The binder, a 125-residue nanobody, covered a mostly helical surface of its target, a bacterial transcription regulator PadR N-terminal domain-containing protein. A proline, a leucine and a valine formed a nonpolar patch there, with charged side chains nearby.

Target sequence: MNSLISSDVIRGYNDIIILFMLLEDESYGYEISKNIRRLSEDKYIIKETTLYSTFNRLEKNKYIESFYKDETFGKRRTYYRITPLGRVYYKEKCREWDLTKEVINKFIKES

Starting binder sequence: EVQLVESGGGLVQAGGSLRLFCAASGFTFSTYYMAWLRQAPGKRREWVAYIEPDGSAGYADSVRDRFTISRDNAKNTVSLQMNSLKPEDTAIYFCAAIDVGSNGRASAANLEVHWGQGTQVTVSS

Co-folded model of the target and the binder:
């Protein structure tokens, strides 16, 4: 199933999207992917490679932390949680998006 | 009213040292996550160091082993000792106070980060 949003357009915003999923509680990759699809009303289906490359970048920058939890049947699963620095970054990216909207809107005739 | 006031910036030769201070008022300082961030000309603001209420600290890779963050909860201050300074450390340095409250259902709109006005650090040669 293909996303309705081109990868070039969304590329700069995966950080916001993933950090948003972690604002209220820790989570794991499959759950995050499922919830991105649900909240976007199927308009964005994040690819697995994009999801985990984003986790890696956010973790390197200390915006999230990973840890293991034991799951049913003895399996381990990697969970992620947002850090205080990640919350700062999320808020700054939201402001950046608002500014981006304001600028681009000046050049769109149908509004 | 929350206020953060940075001081201690200035001009220093490469290899030298500076100590930055952040004086905080208007909130319960001892429960806040504190951070120093910096913004070099033409670049995005980036974090440098953070310190948790209990004194646990972390550093960006670019400053590890050269910078030390500390806090004094009795004086409501955070400091950043910067040693072995390089021209790449030239930036405006900001103090940030981050509310890490126990809000399990907070929306993005309820995130509170307070900023100082910044202090300029310039490392020459």
């Amino acid at each position: 199933m293909n996303s309705l949003i081109s990868s070039d357009v969304i590329r700069g915003y995966n950080d916001i999207i993933i950090l948003f999923m972690l604002l209220e509680d820790e989570s794991y990759g499959y759950e995050i992917s499922k919830n991105i699809r649900r909240l976007s009303e199927d308009k964005y289906i994040i690819k697995e490679t994009t999801l985990y490359s984003t986790f890696n970048r956010l973790e390197k920058n200390k915006y999230i932390e990973s840890f293991y939890k034991d799951e049913t049947f003895g399996k381990r699963r990697t969970y992620y949680r947002i850090t205080p620095l990640g919350r700062v970054y999320y808020k700054e990216k939201c402001r950046e998006w608002d500014l981006t909207k304001e600028v681009i809107n000046k050049f769109i005739k149908e509004s | 009213e929350v206020q953060l006031v940075e001081s201690g910036g200035g001009l220093v030769q490469a290899g030298g040292s500076l100590r930055l201070f952040c004086a905080a008022s208007g909130f319960t300082f001892s429960t806040y996550y504190m951070a120093w961030l910096r913004q070099a000309p033409g670049k995005r603001r980036e974090w440098v160091a953070y310190i948790e209420p209990d004194g646990s600290a972390g550093y960006a890779d670019s400053v590890r082993d050269r910078f030390t963050i500390s806090r004094d909860n009795a004086k409501n201050t955070v400091s950043l000792q910067m040693n072995s300074l390089k021209p790449e450390d030239t930036a405006i340095y900001f103090c940030a106070a981050i509310d890490v409250g126990s809000n399990g259902r907070a929306s993005a709109a309820n995130l509170e980060v307070h900023w100082g006005q910044g202090t300029q650090v310039t490392v020459s040669s």

The structures and binding outcomes described here were all predicted by computation, and none came from an assay. Residues are numbered sequentially along each chain, rather than by an antibody convention.

The patch consisted of target Pro84, Leu85 and Val88. The starting binder met it with its variable loops, using Tyr33 in CDR1, Tyr50 in CDR2, and Ile98, Val100 and Val113 in CDR3, along with Trp47 and Trp115 in the framework. Each mutant was made from the running best binder and compared with it, beginning with this design.

## Mutant 1: p.Glu112Asp

The takeaway for p.Glu112Asp was that predicted binding held about steady. In CDR3, Glu112 had made no lasting contact with the target, and aspartate, one carbon shorter with the same charge, only grazed target Lys91. The change was not kept.

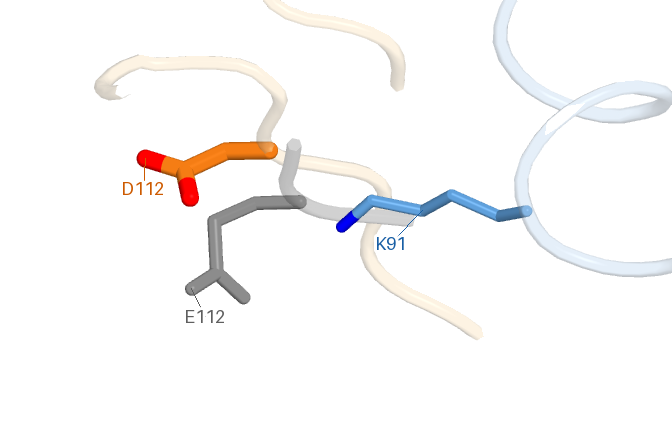
The p.Glu112Asp change is shown near target Lys91, with the old side chain in gray, the new one in orange and the target in blue. In every panel, a dashed line is a polar contact in that particular model; some don't hold up in repeat predictions, and the text doesn't count them.

## Mutant 2: p.Tyr33Phe

Carrying p.Tyr33Phe, the binder was predicted to attach more firmly. This CDR1 position rested against target Pro84 and Leu85 with either ring. Phenylalanine is tyrosine without the hydroxyl, so the gain may have come from removing a polar group from nonpolar surroundings while keeping the ring's fit. This mutant became the running best.

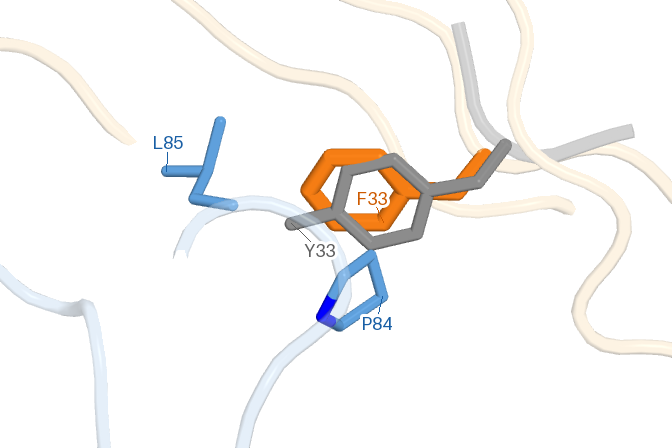
The p.Tyr33Phe change is shown beside target Pro84 and Leu85.

## Mutant 3: p.Phe33Ile

Swapping in p.Phe33Ile left a far weaker predicted binder. Phe33 had covered target Pro84 and Leu85, but this mutant could not be placed reliably on the target. Isoleucine is also nonpolar, which suggested that its shorter, branched shape was a poor substitute for a flat ring. Phe33 stayed.

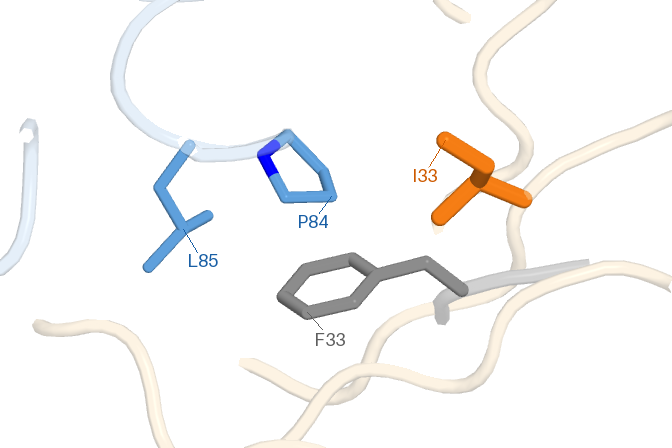
The p.Phe33Ile change is shown with target Pro84 and Leu85.

## Mutant 4: p.Ala109Arg

Under p.Ala109Arg, predicted binding was essentially preserved. Neither alanine nor arginine at this CDR3 position kept in contact with the target, which probably explained why a long, charged side chain made so little difference. The running best retained Ala109.

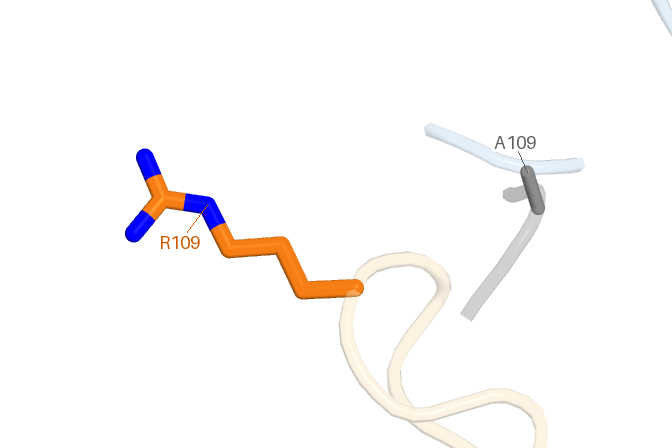
The p.Ala109Arg change is shown with the old binder laid onto the new pose and no target residue near enough to draw.

## Mutant 5: p.Phe33Trp

The p.Phe33Trp mutant was classed as reducing predicted affinity. Phenylalanine had touched target Pro84 and Leu85, whereas tryptophan kept only Pro84, and binder Ile98 lost its own contact with that proline. The larger double ring seemed to fit less well and to disturb its neighbours. It was not kept.

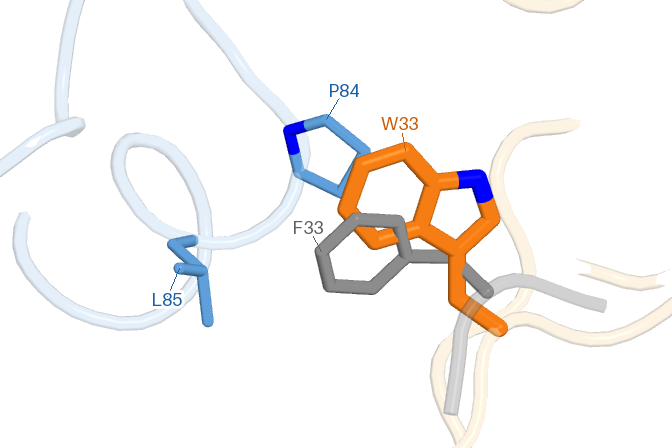
The p.Phe33Trp change is shown next to target Pro84 and Leu85.

## Mutant 6: p.Val113Tyr

For p.Val113Tyr, the takeaway was that predicted binding deteriorated sharply. Val113 in CDR3 had sat against target Val88, one small nonpolar side chain on another. No trustworthy arrangement of the complex emerged with tyrosine, so crowding by its ring was plausible but could not be confirmed. Val113 stayed.

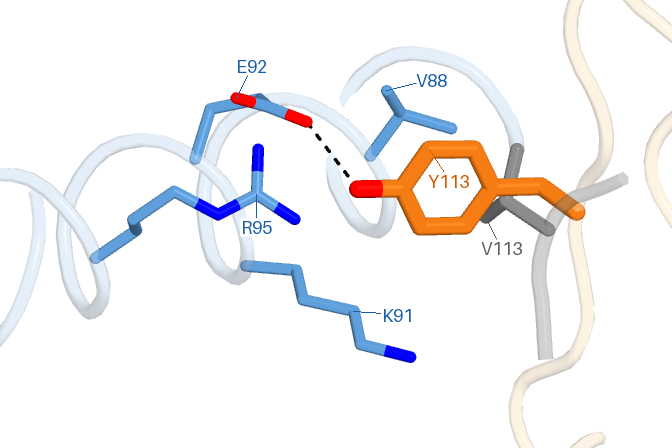
The p.Val113Tyr change is shown with target Val88, Lys91, Glu92 and Arg95.

## Mutant 7: p.Met34Ile and p.Ala109Arg

Carrying p.Met34Ile and p.Ala109Arg together, the binder was expected to attach more firmly. Neither position 34 in CDR1 nor 109 in CDR3 had a stable target contact before or after, but the interface rearranged elsewhere. Binder Leu37 gained packing against target Val88, and binder Arg45 against its salt-bridge partner, target Glu92. Binder Ile98 traded target Pro84 and Val88 for Arg87, which binder Leu111 released.

Since p.Ala109Arg alone had made little difference, Ile34 may have adjusted how the binder sat, either by itself or with help from Arg109. Both changes entered the running best.

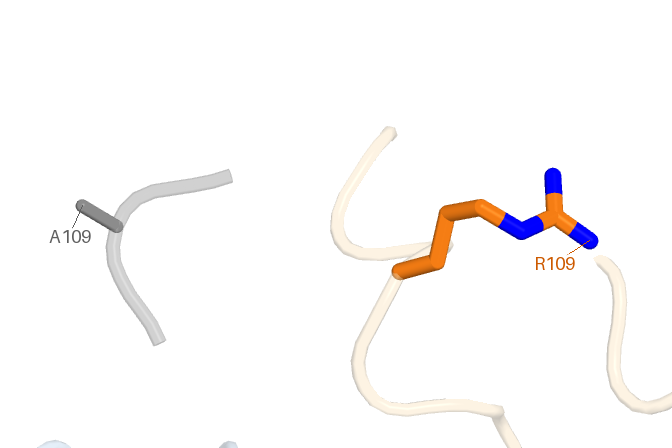
The p.Ala109Arg change is shown with the old binder superimposed on the new pose and no target residue close enough to appear.

## Mutant 8: p.Ile98Arg and p.Leu111Ile

Swapping in p.Ile98Arg and p.Leu111Ile made predicted binding much weaker. In CDR3, Ile98 had lain against target Arg87, and Leu111 against target Leu23, Tyr90 and Lys91. The mutant's position on the target was too uncertain to read contacts from. Repulsion between arginines could have hurt, as could the altered branching at 111, and the two effects could not be separated. Neither change was kept.

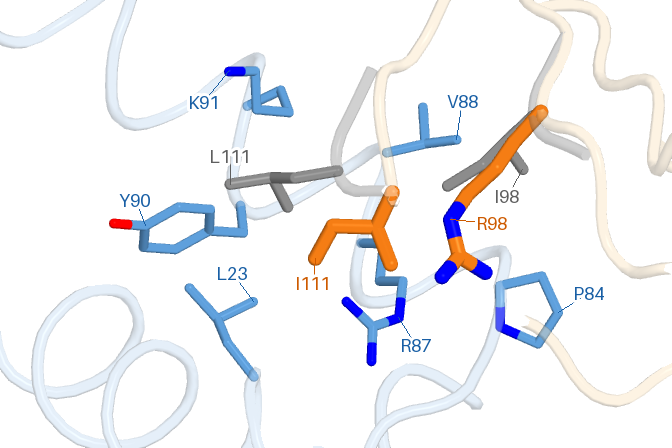
The p.Ile98Arg and p.Leu111Ile changes are laid onto the earlier design's pose, with target Leu23, Pro84, Arg87, Val88, Tyr90 and Lys91.

## Mutant 9: p.Phe33Leu

Modelled binding under p.Phe33Leu was severely impaired. Leucine kept phenylalanine's contact with target Pro84 but lost Leu85, and binder Leu37 came away from target Val88. A nonpolar side chain without the ring apparently could not span the same surface. The running best kept Phe33.

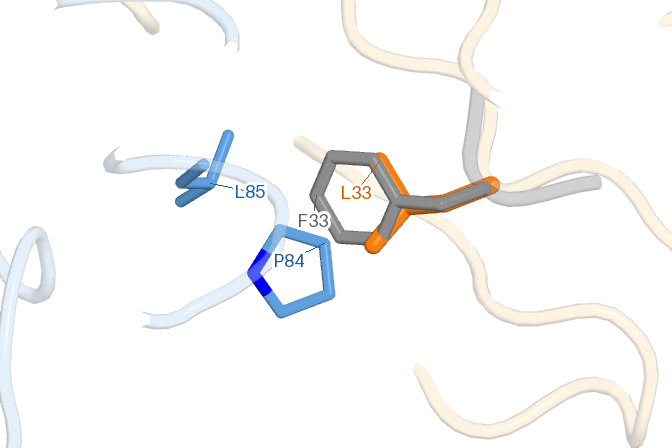
The p.Phe33Leu change is shown beside target Pro84 and Leu85.

## Mutant 10: p.Val100Phe

The prediction for p.Val100Phe classed it as affinity-reducing. Valine and phenylalanine at this CDR3 position each leaned on target Pro84, and in the mutant binder Ile98 and Leu111 regained target Val88 and Arg87, respectively. These contacts did not explain the loss, a reminder that added contact need not mean a better fit. Val100 stayed.

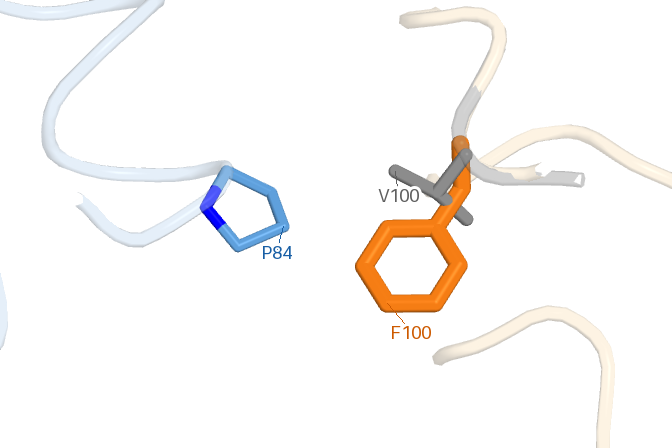
The p.Val100Phe change is shown with target Pro84.

## Mutant 11: p.Ile98Tyr

The takeaway for p.Ile98Tyr was a steep fall in predicted binding. Ile98 had rested on target Arg87, and the tyrosine mutant gave no dependable model of the complex. A rigid ring with a polar tip may have been too bulky for this part of CDR3. The change was dropped.

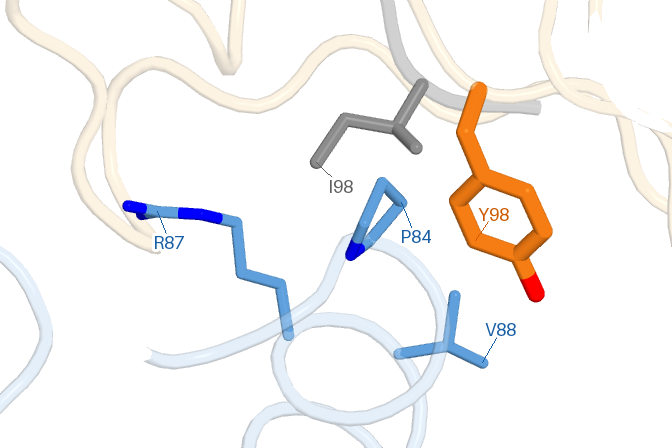
The p.Ile98Tyr change is shown near target Pro84, Arg87 and Val88.

## Mutant 12: p.Phe33Trp

Carrying p.Phe33Trp, now on a background with Ile34 and Arg109, the binder was predicted to attach far less firmly. This time tryptophan reached target Pro84 and Leu85, as phenylalanine had, but the binder shifted on the target. Its Leu111 gained a backbone hydrogen bond to target Lys91, while its Leu37 and Arg45 lost their packing against target Val88 and Glu92. Making room for the larger ring seemed to cost framework contacts, and Phe33 stayed.

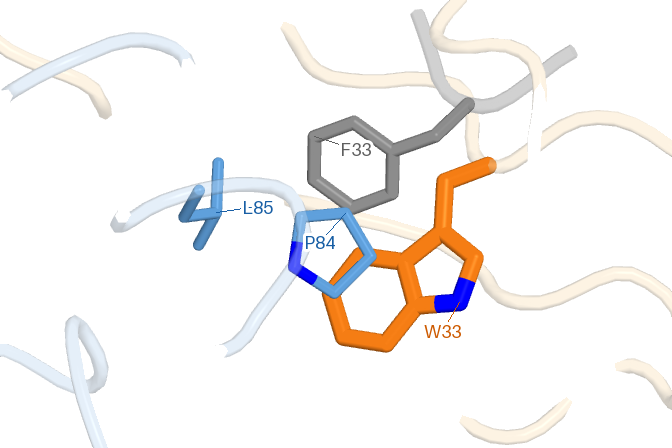
The p.Phe33Trp change is shown with target Pro84 and Leu85.

## Mutant 13: p.Phe33Val and p.Tyr50Leu

Swapping in p.Phe33Val and p.Tyr50Leu left a far weaker binder in the prediction. Phe33 had contacted target Pro84 and Leu85, and Tyr50 had met the same leucine from CDR2. With both rings replaced by smaller side chains, no convincing placement was found. Uncovering Leu85 was a possible cause, though neither change could be blamed individually. Both were discarded.

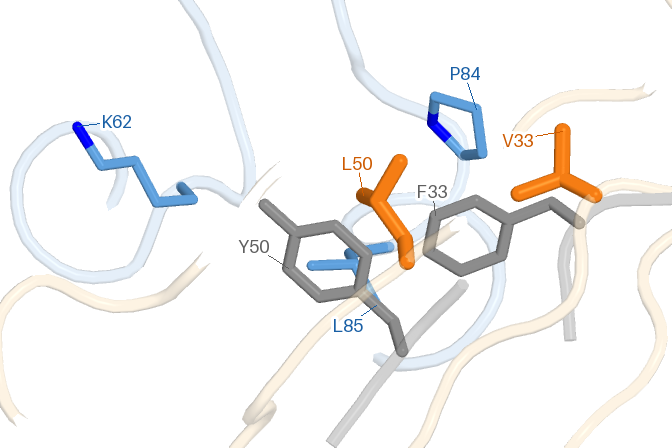
The p.Phe33Val and p.Tyr50Leu changes are shown with target Lys62, Pro84 and Leu85.

## Mutant 14: p.Ala108Asp

Computed binding under p.Ala108Asp was roughly preserved. Ala108 in CDR3 had touched target Glu24, whereas aspartate held no persistent contact, perhaps because the two negative charges avoided each other. Binder Leu111 meanwhile picked up target Arg87. The Glu24 contact appeared dispensable, and the running best was left unchanged.

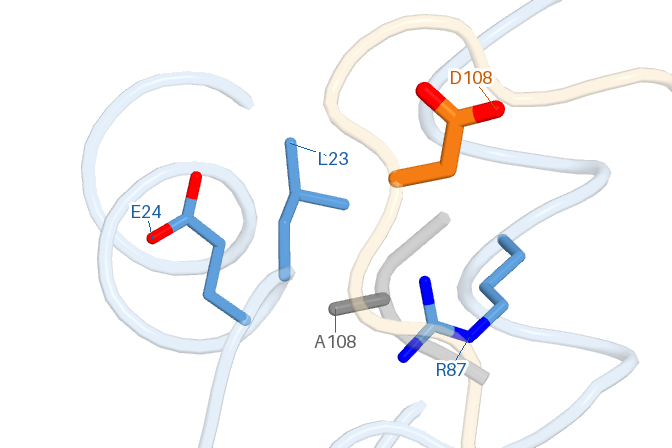
The p.Ala108Asp change is shown near target Leu23, Glu24 and Arg87.

## Mutant 15: p.Phe33Arg

The p.Phe33Arg mutant was predicted to be strongly affinity-reducing. It replaced the ring on target Pro84 and Leu85 with a flexible, charged side chain, and the resulting complex was too uncertain to interpret. Burying a charge against nonpolar residues is generally costly, which offered a likely explanation. Phe33 was retained.

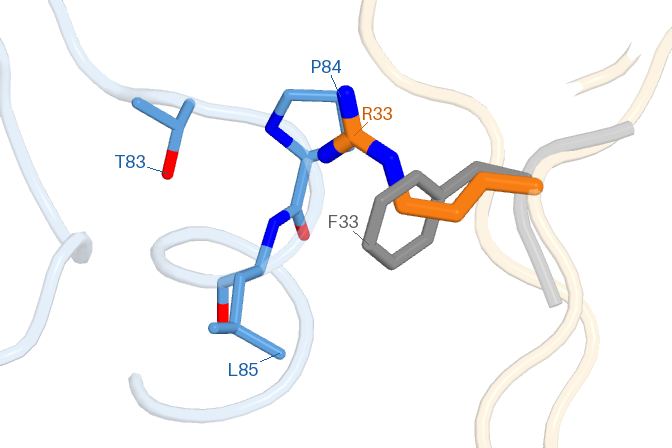
The p.Phe33Arg change is laid onto the earlier design's pose, beside target Thr83, Pro84 and Leu85.

## Mutant 16: p.Phe33Tyr

For p.Phe33Tyr, a return to the starting residue, the takeaway was that predicted binding deteriorated. The ring still lay on target Pro84 and Leu85. Elsewhere, binder Ile98 moved from target Arg87 back to Pro84 and Val88, binder Leu37 lost target Val88, and binder Leu111 lost target Leu23. The hydroxyl had now been disfavoured in two backgrounds, and Phe33 stayed.

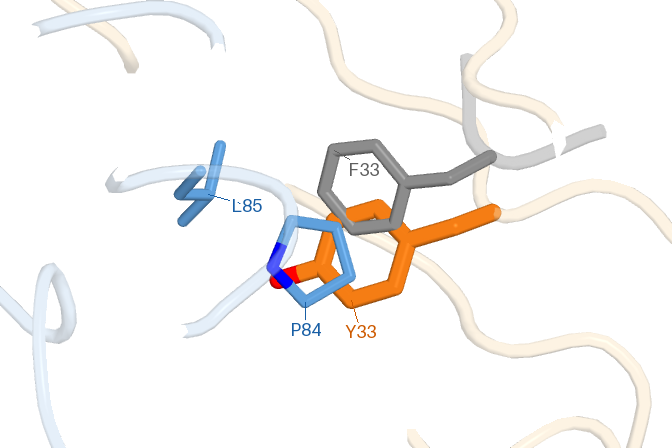
The p.Phe33Tyr change is shown next to target Pro84 and Leu85.

## Mutant 17: p.Ile98Leu

Carrying p.Ile98Leu, the binder was predicted to hold the target more firmly. Isoleucine had contacted target Arg87, and leucine kept that contact while also reaching target Pro84. The two side chains have the same atoms, but leucine branches one carbon farther from the backbone, which probably let it meet the proline ring and the arginine together. This mutant became the running best.

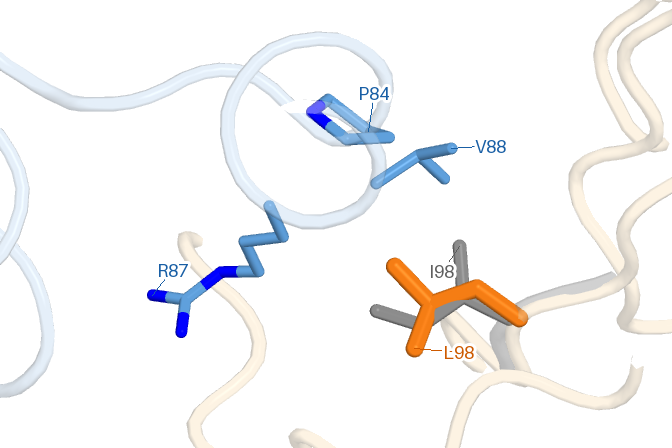
The p.Ile98Leu change is shown with target Pro84, Arg87 and Val88.

## Mutant 18: p.Phe33Trp

Swapping p.Phe33Trp into the design with Leu98 left a much weaker predicted binder. Tryptophan covered target Pro84 and Leu85, like phenylalanine, and extended to Val88. However, binder Leu37, Arg45 and Leu111 lost their packing against target Val88, Glu92 and Tyr90, respectively. The local gain seemed to be outweighed by losses across the interface, and the change was not kept.

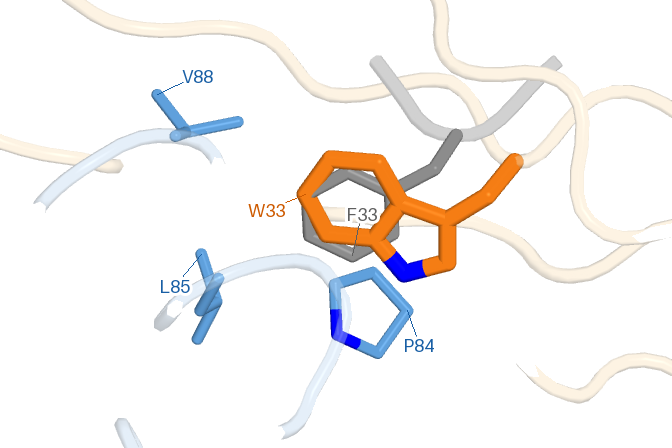
The p.Phe33Trp change is shown beside target Pro84, Leu85 and Val88.

## Mutant 19: p.Tyr50Glu

Under p.Tyr50Glu, predicted binding was greatly impaired. Tyrosine had pressed against target Leu85, which glutamate only brushed. Binder Trp47 also lost its hydrogen bond to the backbone of target Asn61 and its contact with target Tyr63, while binder Leu111 lost target Tyr90. A charged group probably made a poor cover for leucine, and the missing ring may have unsettled Trp47. Tyr50 stayed.

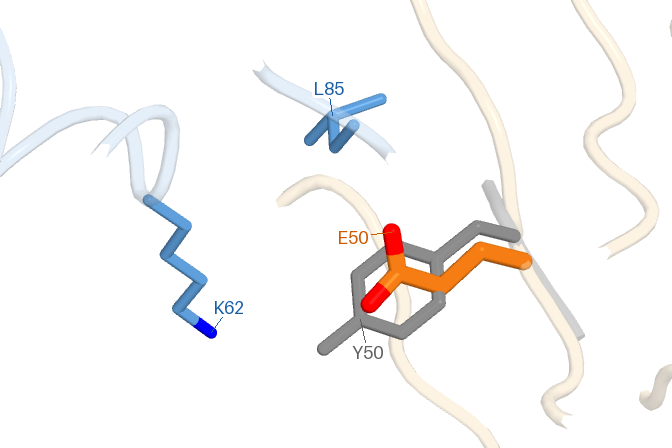
The p.Tyr50Glu change is shown near target Lys62 and Leu85.

## The final design and what the target wanted

The best design overall was mutant 17, which carried p.Tyr33Phe, p.Met34Ile, p.Ile98Leu and p.Ala109Arg. It was predicted to bind far better than the starting design, and its interface was modelled with moderate confidence.

Final binder sequence: EVQLVESGGGLVQAGGSLRLFCAASGFTFSTYFIAWLRQAPGKRREWVAYIEPDGSAGYADSVRDRFTISRDNAKNTVSLQMNSLKPEDTAIYFCAALDVGSNGRASARNLEVHWGQGTQVTVSS

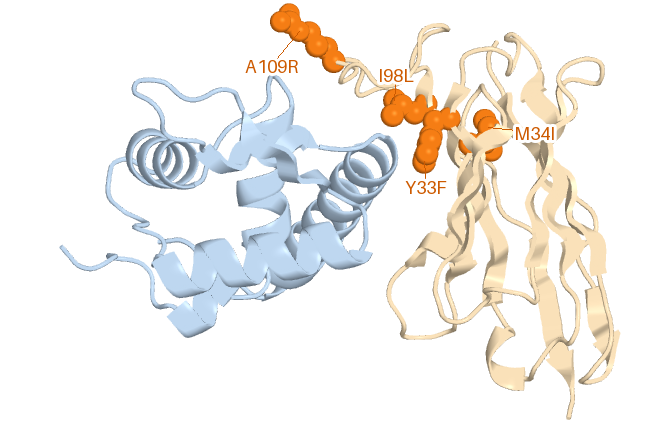
The whole final complex is shown with the target in pale blue, the binder in pale orange and the side chains that differ from the start as orange spheres.

The predictions favoured closely fitted nonpolar cover for target Pro84, Leu85 and Val88. At binder position 33 that meant phenylalanine, which fared better than tyrosine, tryptophan, leucine, isoleucine or arginine. They also favoured binder Tyr50 on target Leu85, binder Leu98 on target Pro84 and Arg87, and valine over the aromatic residues tried at binder positions 100 and 113. Binder Ile34 and Arg109 helped as a pair, apparently indirectly, while the single changes at 108, 109 and 112 mattered little.

Around that centre, binder Trp47 joined target Leu85 to the stretch from Asn61 to Tyr63, binder Leu37 and Trp115 covered target Val88, and binder Arg45 formed a salt bridge with target Glu92. Binder Leu111 lay among target Leu23, Arg87, Tyr90 and Lys91. None of these binder residues was changed on its own, so the case for keeping them rested mainly on their modelled contacts.

Overall, the predictions favoured keeping the binder's rings at 33 and 50 and its compact aliphatic side chains at 98, 100 and 113, while avoiding charge or extra bulk against the target's nonpolar patch.